The target is the thiamine biosynthesis protein ThiS from Actinomyces.

Target sequence: MIATFFDYTVEFSKVNQLSEVVSIMAQECPEFTDACLLDQKNLHPSVIVVVDGVVINQTRDSCLSGASSVEFLLQLSGG

Starting minibinder sequence: SSERMFKQRLRLIKYLIANGAEESLKKQYENMKKNRVSKKILRRILKELKKMKTENKDLLEMMMSMIEELIAQ

Backbone model:
């Protein structure tokens, strides 16, 4: 499974929950923690999560069974 | 860098079009307008969107039209 934020890519053993991917990214990528997390654990609601090309609703801990990739994108709102 | 931000913005716009996320696309238009994204960058985005293949052709055309409007200003 691959997780991506900007130009950072982390490859890891397959996990089943979005929260597990977030934890791995927070551990491996300080920029992800700074930009995407509210409290070093929970994604900011403005972060767009894309699983195998599909935008998902991150207001729930989503099941990733069968997923190959997760991408985190910032909504570039404001100035 | 501006190249990093361009790539991120383009990837986001393409995903939003592919997923039918009209409201989020309008937010990206307002963001580009507010931040006065350069005509060079806008033309680069437009060029890449012209190559895009999607079932959501209405949203693709809407986004391209909004970008053309910003270029024309």
């Amino acid at each position: 499974m691959i997780a991506t934020f900007f130009d950072y890519t982390v490859e890891f053993s397959k996990v089943n929950q979005l929260s597990e991917v977030v934890s791995i990214m927070a551990q491996e990528c300080p920029e992800f923690t700074d930009a995407c997390l509210l409290d070093q654990k929970n994604l900011h609601p403005s972060v767009i999560v894309v699983v195998d090309g599909v935008v998902i609703n991150q207001t729930r801990d989503s099941c990733l069974s069968g997923a190959s990739s997760v991408e985190f994108l910032l909504q570039l709102s404001g100035g | 860098s501006s190249e990093r931000m361009f790539k991120q913005r383009l990837r986001l716009i393409k995903y939003l079009i592919a997923n039918g996320a009209e409201e989020s696309l309008k937010k990206q238009y307002e963001n580009m307008k507010k931040n006065r994204v350069s005509k060079k960058i806008l033309r680069r985005i437009l060029k890449e969107l012209k190559k895009m293949k999607t079932e959501n052709k209405d949203l693709l055309e809407m986004m391209m039209s909004m970008i053309e409007e910003l270029i024309a200003q």

Every structure and every effect on binding described here is predicted by computation, not measured.

## Step 1: positions 5 and 34

The binder's methionine 5 changes to aspartate and lysine 34 to asparagine. Met5, in the first helix, rests against the target's Phe6 and Leu76; Lys34, in the second, grazes target Gly78. Predicted binding is about the same, so the starting design stays. Asp5 only brushes its neighbours, Asn34 makes no lasting contact, and binder Arg4 loses its salt bridge to target Asp7. Neither original side chain appears essential.

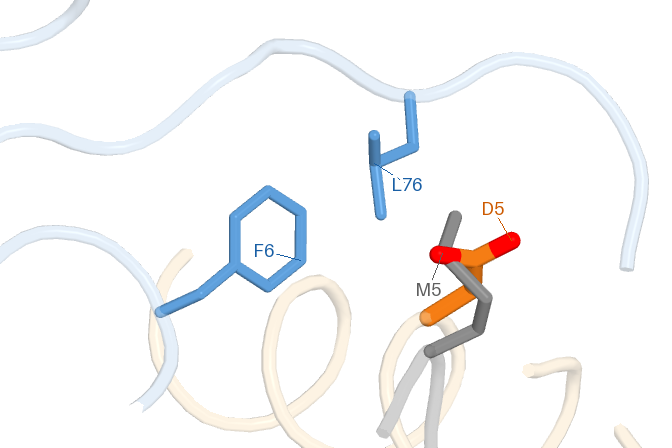
Methionine 5 to aspartate beside target Phe6 and Leu76, with the old side chain gray, the new one orange and target residues blue. These views use one predicted model apiece and draw its polar contacts as dashes; the description keeps to bonds found in a majority of the models.

## Step 2: positions 4 and 15

Arginine 4 changes to histidine and tyrosine 15 to leucine, both in the first helix. Arg4 lies against target Phe6 and forms salt bridges with Asp7 and Glu31. Tyr15 covers target Val50, Gly53 and Leu73 and hydrogen-bonds to Glu71. The variant ranks far lower, with no reliable binding pose. Histidine is shorter and mostly neutral, and leucine lacks a hydroxyl, so either could remove a polar anchor.

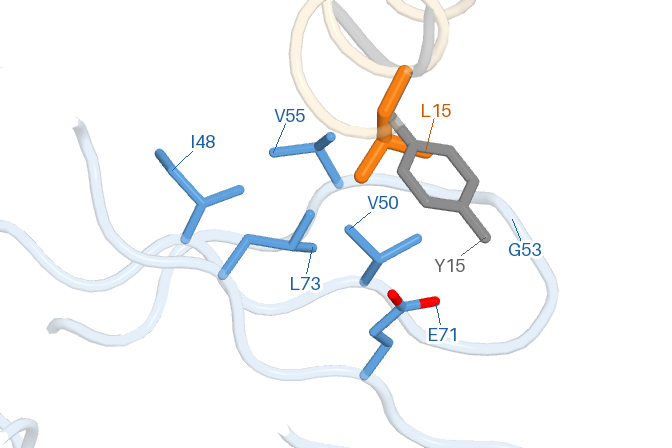
Tyrosine 15 to leucine, overlaid on the earlier pose, near target Val50, Gly53, Glu71 and Leu73.

## Step 3: positions 4 and 11

Arginine 4, the partner of target Asp7 and Glu31, changes to lysine. Arginine 11, which pairs with target Glu71 from the first helix, changes to glutamate. Predicted binding is much weaker, and the binder's placement is uncertain. Glu11 would face a like charge, and lysine may bridge two acids less well than arginine.

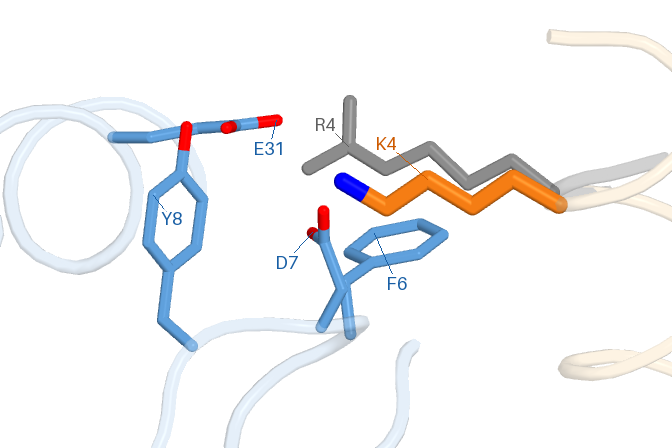
Arginine 4 to lysine, overlaid on the earlier pose, near target Phe6, Asp7, Tyr8 and Glu31.

## Step 4: positions 11 and 12

Arginine 11 changes to isoleucine and leucine 12 to arginine. Arg11 pairs with target Glu71, while Leu12 sits against Ile48, Leu73 and Gln75. The design ranks about level and is not adopted. It binds in a different pose, with Ile11 against the target's Phe5, Phe6, Glu31, Asp34 and Ala35, and Arg12 skimming Leu74, Gln75 and Gly79. The tie therefore says little about what the original pose tolerates.

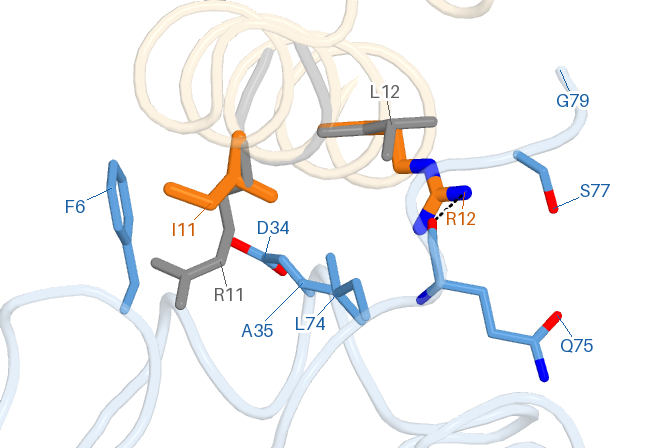
Arginine 11 to isoleucine and leucine 12 to arginine, with the old binder overlaid on the new pose, near target Phe6, Asp34, Ala35 and Gln75.

## Step 5: positions 19 and 34

Asparagine 19 changes to valine and lysine 34 to histidine. Asn19, late in the first helix, hydrogen-bonds to the backbone of target Gly53 and Val55 and contacts Val54 and Val55; Lys34 grazes Gly78. The modelled interaction gets much weaker, with no dependable pose. Valine's side chain cannot form those hydrogen bonds, which is the likelier cause, since position 34 is peripheral.

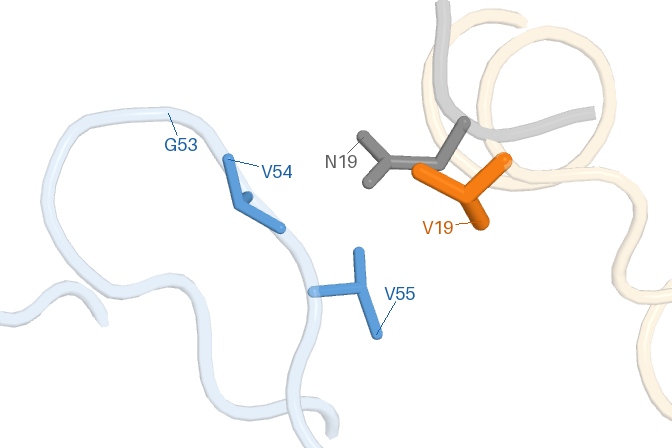
Asparagine 19 to valine beside target Gly53, Val54 and Val55.

## Step 6: positions 12 and 34

Leucine 12, seated on target Ile48, Leu73 and Gln75, changes to glycine, and lysine 34, near target Gly78, to arginine. This pair ranks far lower and yields no trustworthy pose. Glycine probably leaves the hydrophobic patch uncovered and may also loosen the helix.

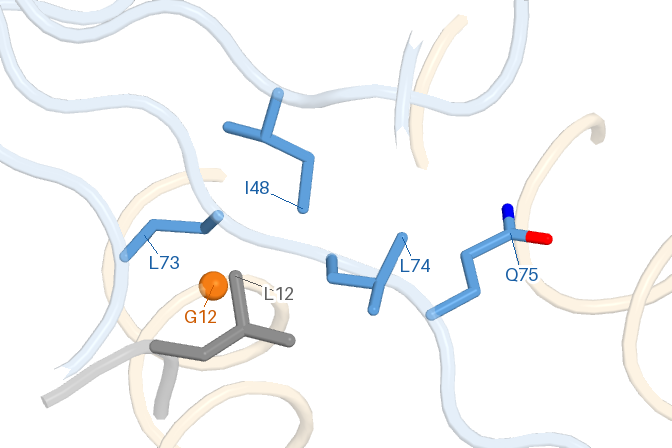
Leucine 12 to glycine beside target Ile48, Leu73, Leu74 and Gln75.

## Step 7: positions 5 and 28

Methionine 5 changes to isoleucine and glutamine 28 to serine. Met5 contacts target Phe6 and Leu76, and Gln28, in the second helix, brushes target Gln75. Predicted binding is much stronger, and this becomes the best design so far. Ile5 only grazes Phe6, but Ser28 hydrogen-bonds to Gln75, as does the backbone of binder Ser24. A smaller residue at 28 may let the helix approach the target's C-terminal tail, though neither change is tested alone.

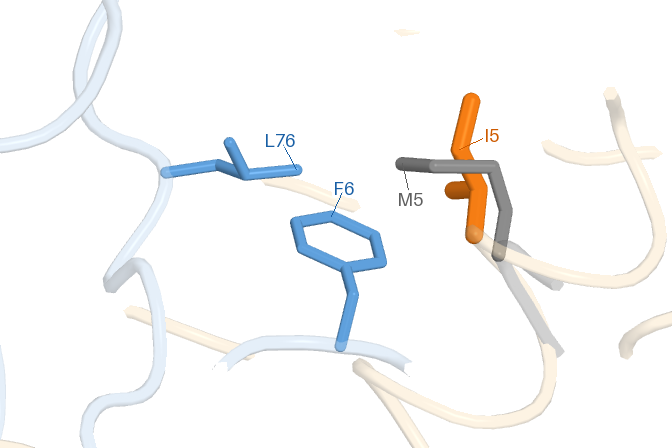
Methionine 5 to isoleucine beside target Phe6 and Leu76.

## Step 8: positions 9 and 19

Arginine 9 changes to glutamate and asparagine 19 to aspartate. Arg9, in the first helix, now lightly touches target Leu76, and Asn19 bonds to the backbone of Gly53 and Val55. The modelled interaction gets weaker. Glu9 rests on Leu76 and binder Gln8 gains a bond to the target's Leu74 backbone, but binder Asn31 loses its bond to Leu76. Asp19 contacts only Val55 and loses both hydrogen bonds, plausibly because it lacks asparagine's donor group.

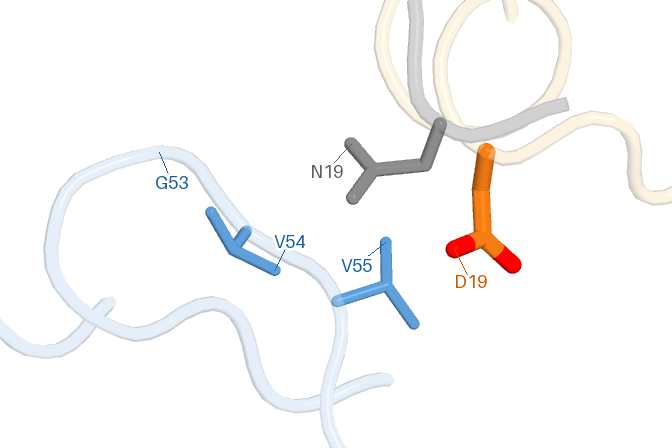
Asparagine 19 to aspartate beside target Gly53, Val54 and Val55.

## Step 9: positions 24 and 35

In the second helix, serine 24 changes to aspartate and asparagine 35 to alanine. Ser24 bonds through its backbone to target Gln75, and Asn35 skims Gly78. The result ranks far higher and becomes the best design so far. Asp24 keeps that bond and reaches target Ile48, while Ala35 settles against Gly78. Binder Arg9 gains a bond to the Leu76 backbone, and Asn31 switches from that backbone to Gln75, which Ser28 releases. The pair seems to seat the tail more snugly.

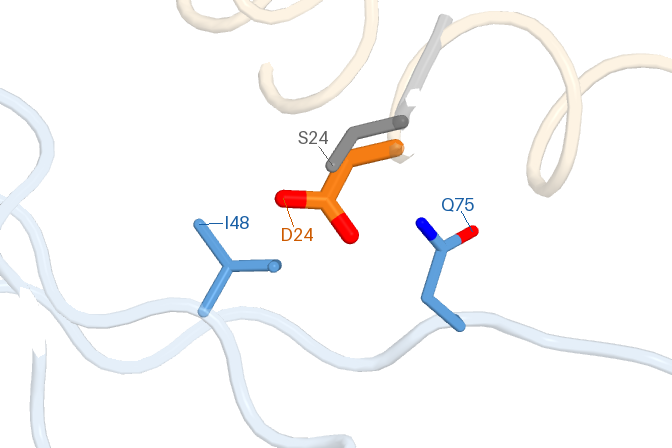
Serine 24 to aspartate beside target Ile48 and Gln75.

## Step 10: positions 9 and 27

Arginine 9 changes to threonine and lysine 27 to glutamine. Arg9 lies along target Leu76 and hydrogen-bonds to the backbone of Leu76 and Gly78; Lys27, in the second helix, leans on Gln75. Predicted binding is much weaker. Both replacements make only glancing contact, and binder Gln8 and Asn31 lose touch with target Leu76 and Ser77, respectively. Threonine is probably too short to hold the tail.

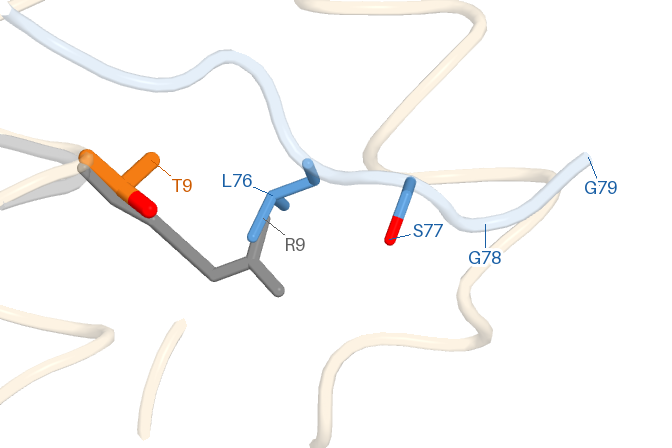
Arginine 9 to threonine beside target Leu76, Ser77, Gly78 and Gly79.

## Step 11: positions 8 and 35

Glutamine 8 changes to asparagine and alanine 35 to glycine. Gln8, in the first helix, contacts target Phe6, Leu73 and Leu76, and Ala35 meets Gly78. The modelled interaction gets stronger, making this the best design so far. Asn8 gives up Leu73 but hydrogen-bonds to the target's Leu74 backbone. Gly35 brushes Ser77 and Gly78, and binder Val37, in a loop, reaches Gly79. The shorter amide may fit better, and glycine may make room for the tail's tip.

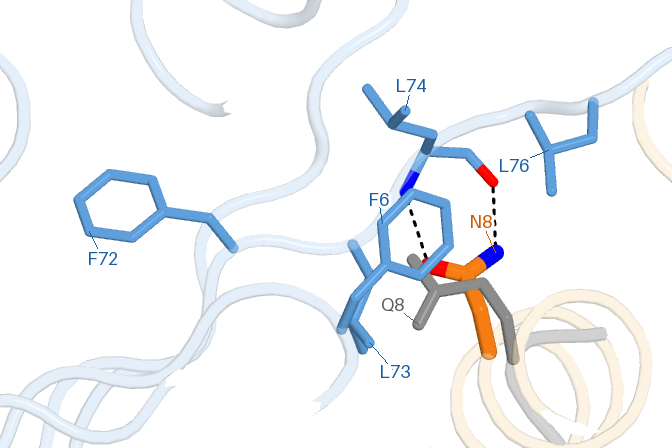
Glutamine 8 to asparagine near target Phe6, Leu73, Leu74 and Leu76.

## Step 12: positions 24 and 32

Aspartate 24, whose backbone bonds to target Gln75, changes to proline. Methionine 32, which grazes target Ser77 from the second helix, changes to glutamate. The variant ranks far lower. Pro24 retains the bond and Glu32 has no stable target contact, while binder Ile5 and Asn8 lose contact with Leu76 and Arg9 loses its bond to it. These distant losses suggest a shift in how the helices hold the tail.

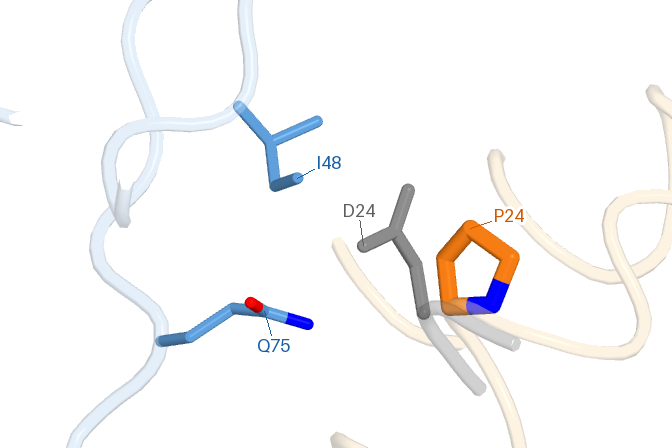
Aspartate 24 to proline beside target Ile48 and Gln75.

## Step 13: positions 9 and 31

Arginine 9 changes to tyrosine and asparagine 31 to leucine. Arg9 bonds to the backbone of target Leu76 and Gly78; Asn31, in the second helix, bonds to Gln75 and contacts Leu76. Predicted binding is much weaker. Tyr9 keeps the Leu76 bond but not the Gly78 one, and Leu31 touches Gln75 and Leu76 without bonding. Binder Ile5, Asn8 and Val37 also lose tail contacts. Nonpolar bulk seems a poor substitute for these hydrogen bonds.

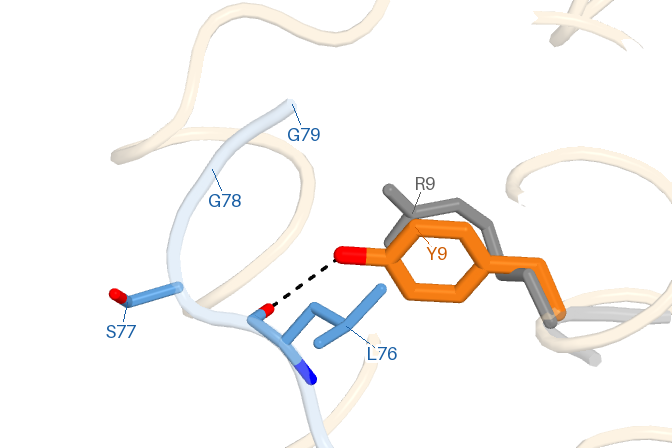
Arginine 9 to tyrosine beside target Leu76, Ser77, Gly78 and Gly79.

## Step 14: positions 24 and 28

Aspartate 24 changes to asparagine and serine 28 to glutamate. Both face target Gln75, Asp24 with a backbone bond and Ser28 with a light touch. The design ranks lower. Asn24 keeps the bond and Glu28 adds another, but binder Asn31 loses its own, and Asn8 and Arg9 no longer lie against target Leu76. Glutamate may compete for Gln75 and displace the tail.

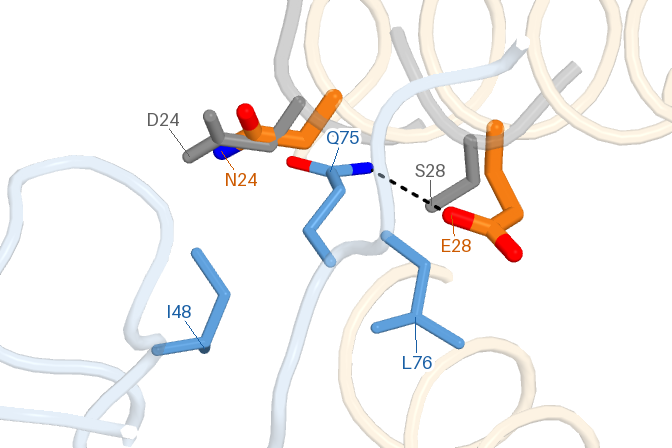
Aspartate 24 to asparagine and serine 28 to glutamate near target Ile48, Gln75 and Leu76.

## Step 15: positions 9 and 11

Arginine 9, bonded to target Leu76 and Gly78, changes to asparagine. Arginine 11, which pairs with target Glu71 and contacts Leu73, changes to lysine. The modelled interaction gets weaker. Lys11 preserves both contacts, whereas Asn9 only skims Leu76. Binder Ser28 gains a backbone bond to Gln75, but Ile5 and Val37 lose Leu76 and Gly79, respectively. Lost reach at position 9 is the likelier cause.

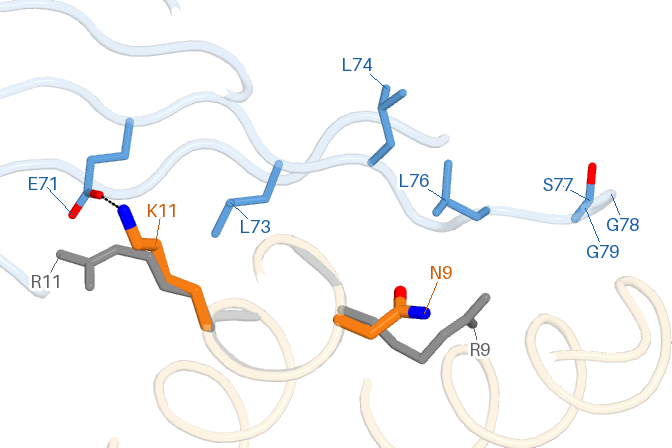
Arginine 9 to asparagine and arginine 11 to lysine near target Glu71, Leu73, Leu76 and Gly78.

## Step 16: positions 11 and 15

Arginine 11 changes to glutamine and tyrosine 15 to phenylalanine. Both engage target Glu71, through a salt bridge and a hydrogen bond respectively. Predicted binding is much weaker. Their nonpolar contacts survive, but Gln11 offers only a neutral hydrogen bond and Phe15 none. Glu71 appears to need the charge, the hydroxyl or both.

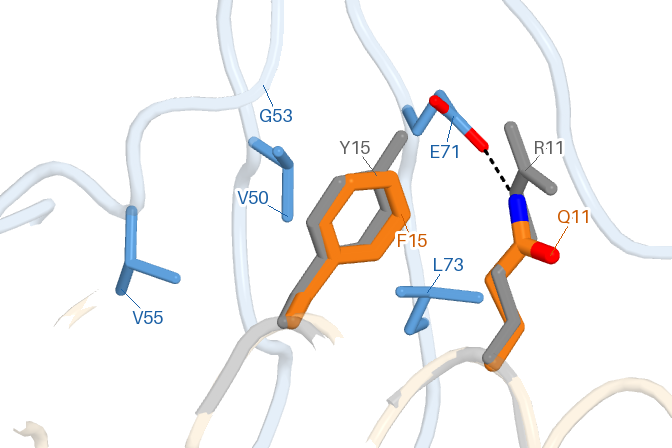
Tyrosine 15 to phenylalanine and arginine 11 to glutamine near target Val50, Gly53, Glu71 and Leu73.

## Step 17: positions 5 and 28

Isoleucine 5, now against target Leu76 and Gly79, changes back to methionine, and serine 28, beside target Gln75, changes to glutamate. This combination ranks lower. Met5 contacts Phe6 and Leu76, and Glu28 bonds to Gln75. Binder Asn8, Arg9 and Asn31 lose the same contacts as in step 14, which points toward the shared glutamate.

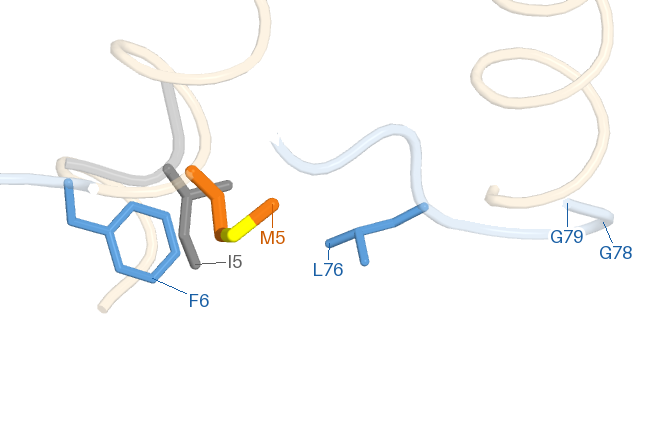
Isoleucine 5 to methionine near target Phe6, Leu76, Gly78 and Gly79.

## Step 18: positions 4 and 15

Arginine 4 changes to phenylalanine and tyrosine 15 to arginine. Arg4 bridges target Asp7 and Glu31, and Tyr15 covers Val50, Gly53 and Leu73 while bonding to Glu71. The modelled interaction gets much weaker. Phe4 contacts Phe6 and Asp7 but forms no salt bridges. Arg15 pairs with Glu71 yet leaves Gly53, and binder Ile5 and Val37 lose their tail contacts. The new ion pair apparently cannot offset these losses.

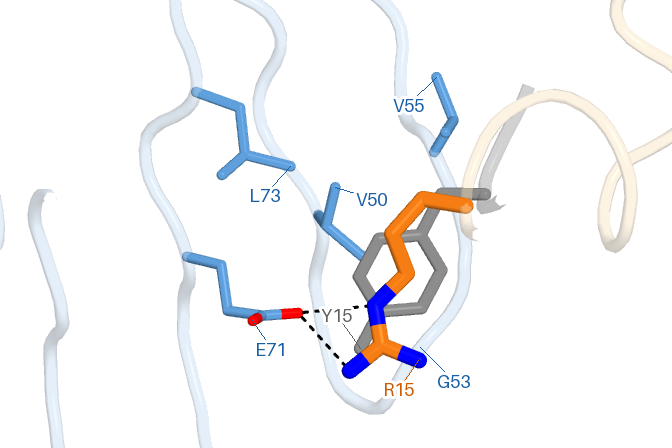
Tyrosine 15 to arginine near target Val50, Gly53, Glu71 and Leu73.

## The final design

The best design overall comes from step 11 and carries Ile5, Asn8, Asp24, Ser28 and Gly35. It ranks far higher than the start, and its interface is predicted with confidence.

Final sequence: SSERIFKNRLRLIKYLIANGAEEDLKKSYENMKKGRVSKKILRRILKELKKMKTENKDLLEMMMSMIEELIAQ

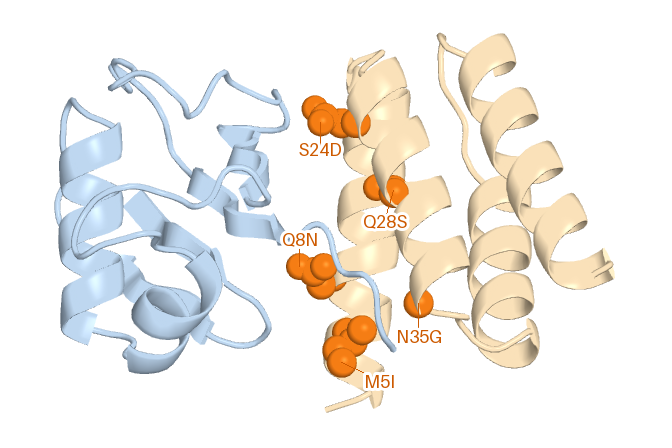
The final complex, with the target pale blue, the binder pale orange and side chains that differ from the start as orange spheres.

## What the target wants

Because changes come in pairs, individual preferences are inferences. Along the binder's first helix, the predictions favor arginine at 4 for target Asp7 and Glu31, a positive charge at 11 and tyrosine at 15 for Glu71, leucine at 12 for Ile48 and Leu73, and asparagine at 19 for the Gly53 and Val55 backbone.

Around the target's tail, they favor Asn8 and Arg9 as backbone hydrogen-bond partners, Asp24 and Asn31 beside Gln75, and small residues at 28 and 35. Ile5 and Val37 add nonpolar contact, although position 5 appears more forgiving.

The predictions argue against replacing Arg4, Arg9, Tyr15 or Asn19, removing the side chain at 12, or placing glutamate at 11 or 28. A new hydrogen bond seems worthwhile only when the neighbouring contacts with the tail survive.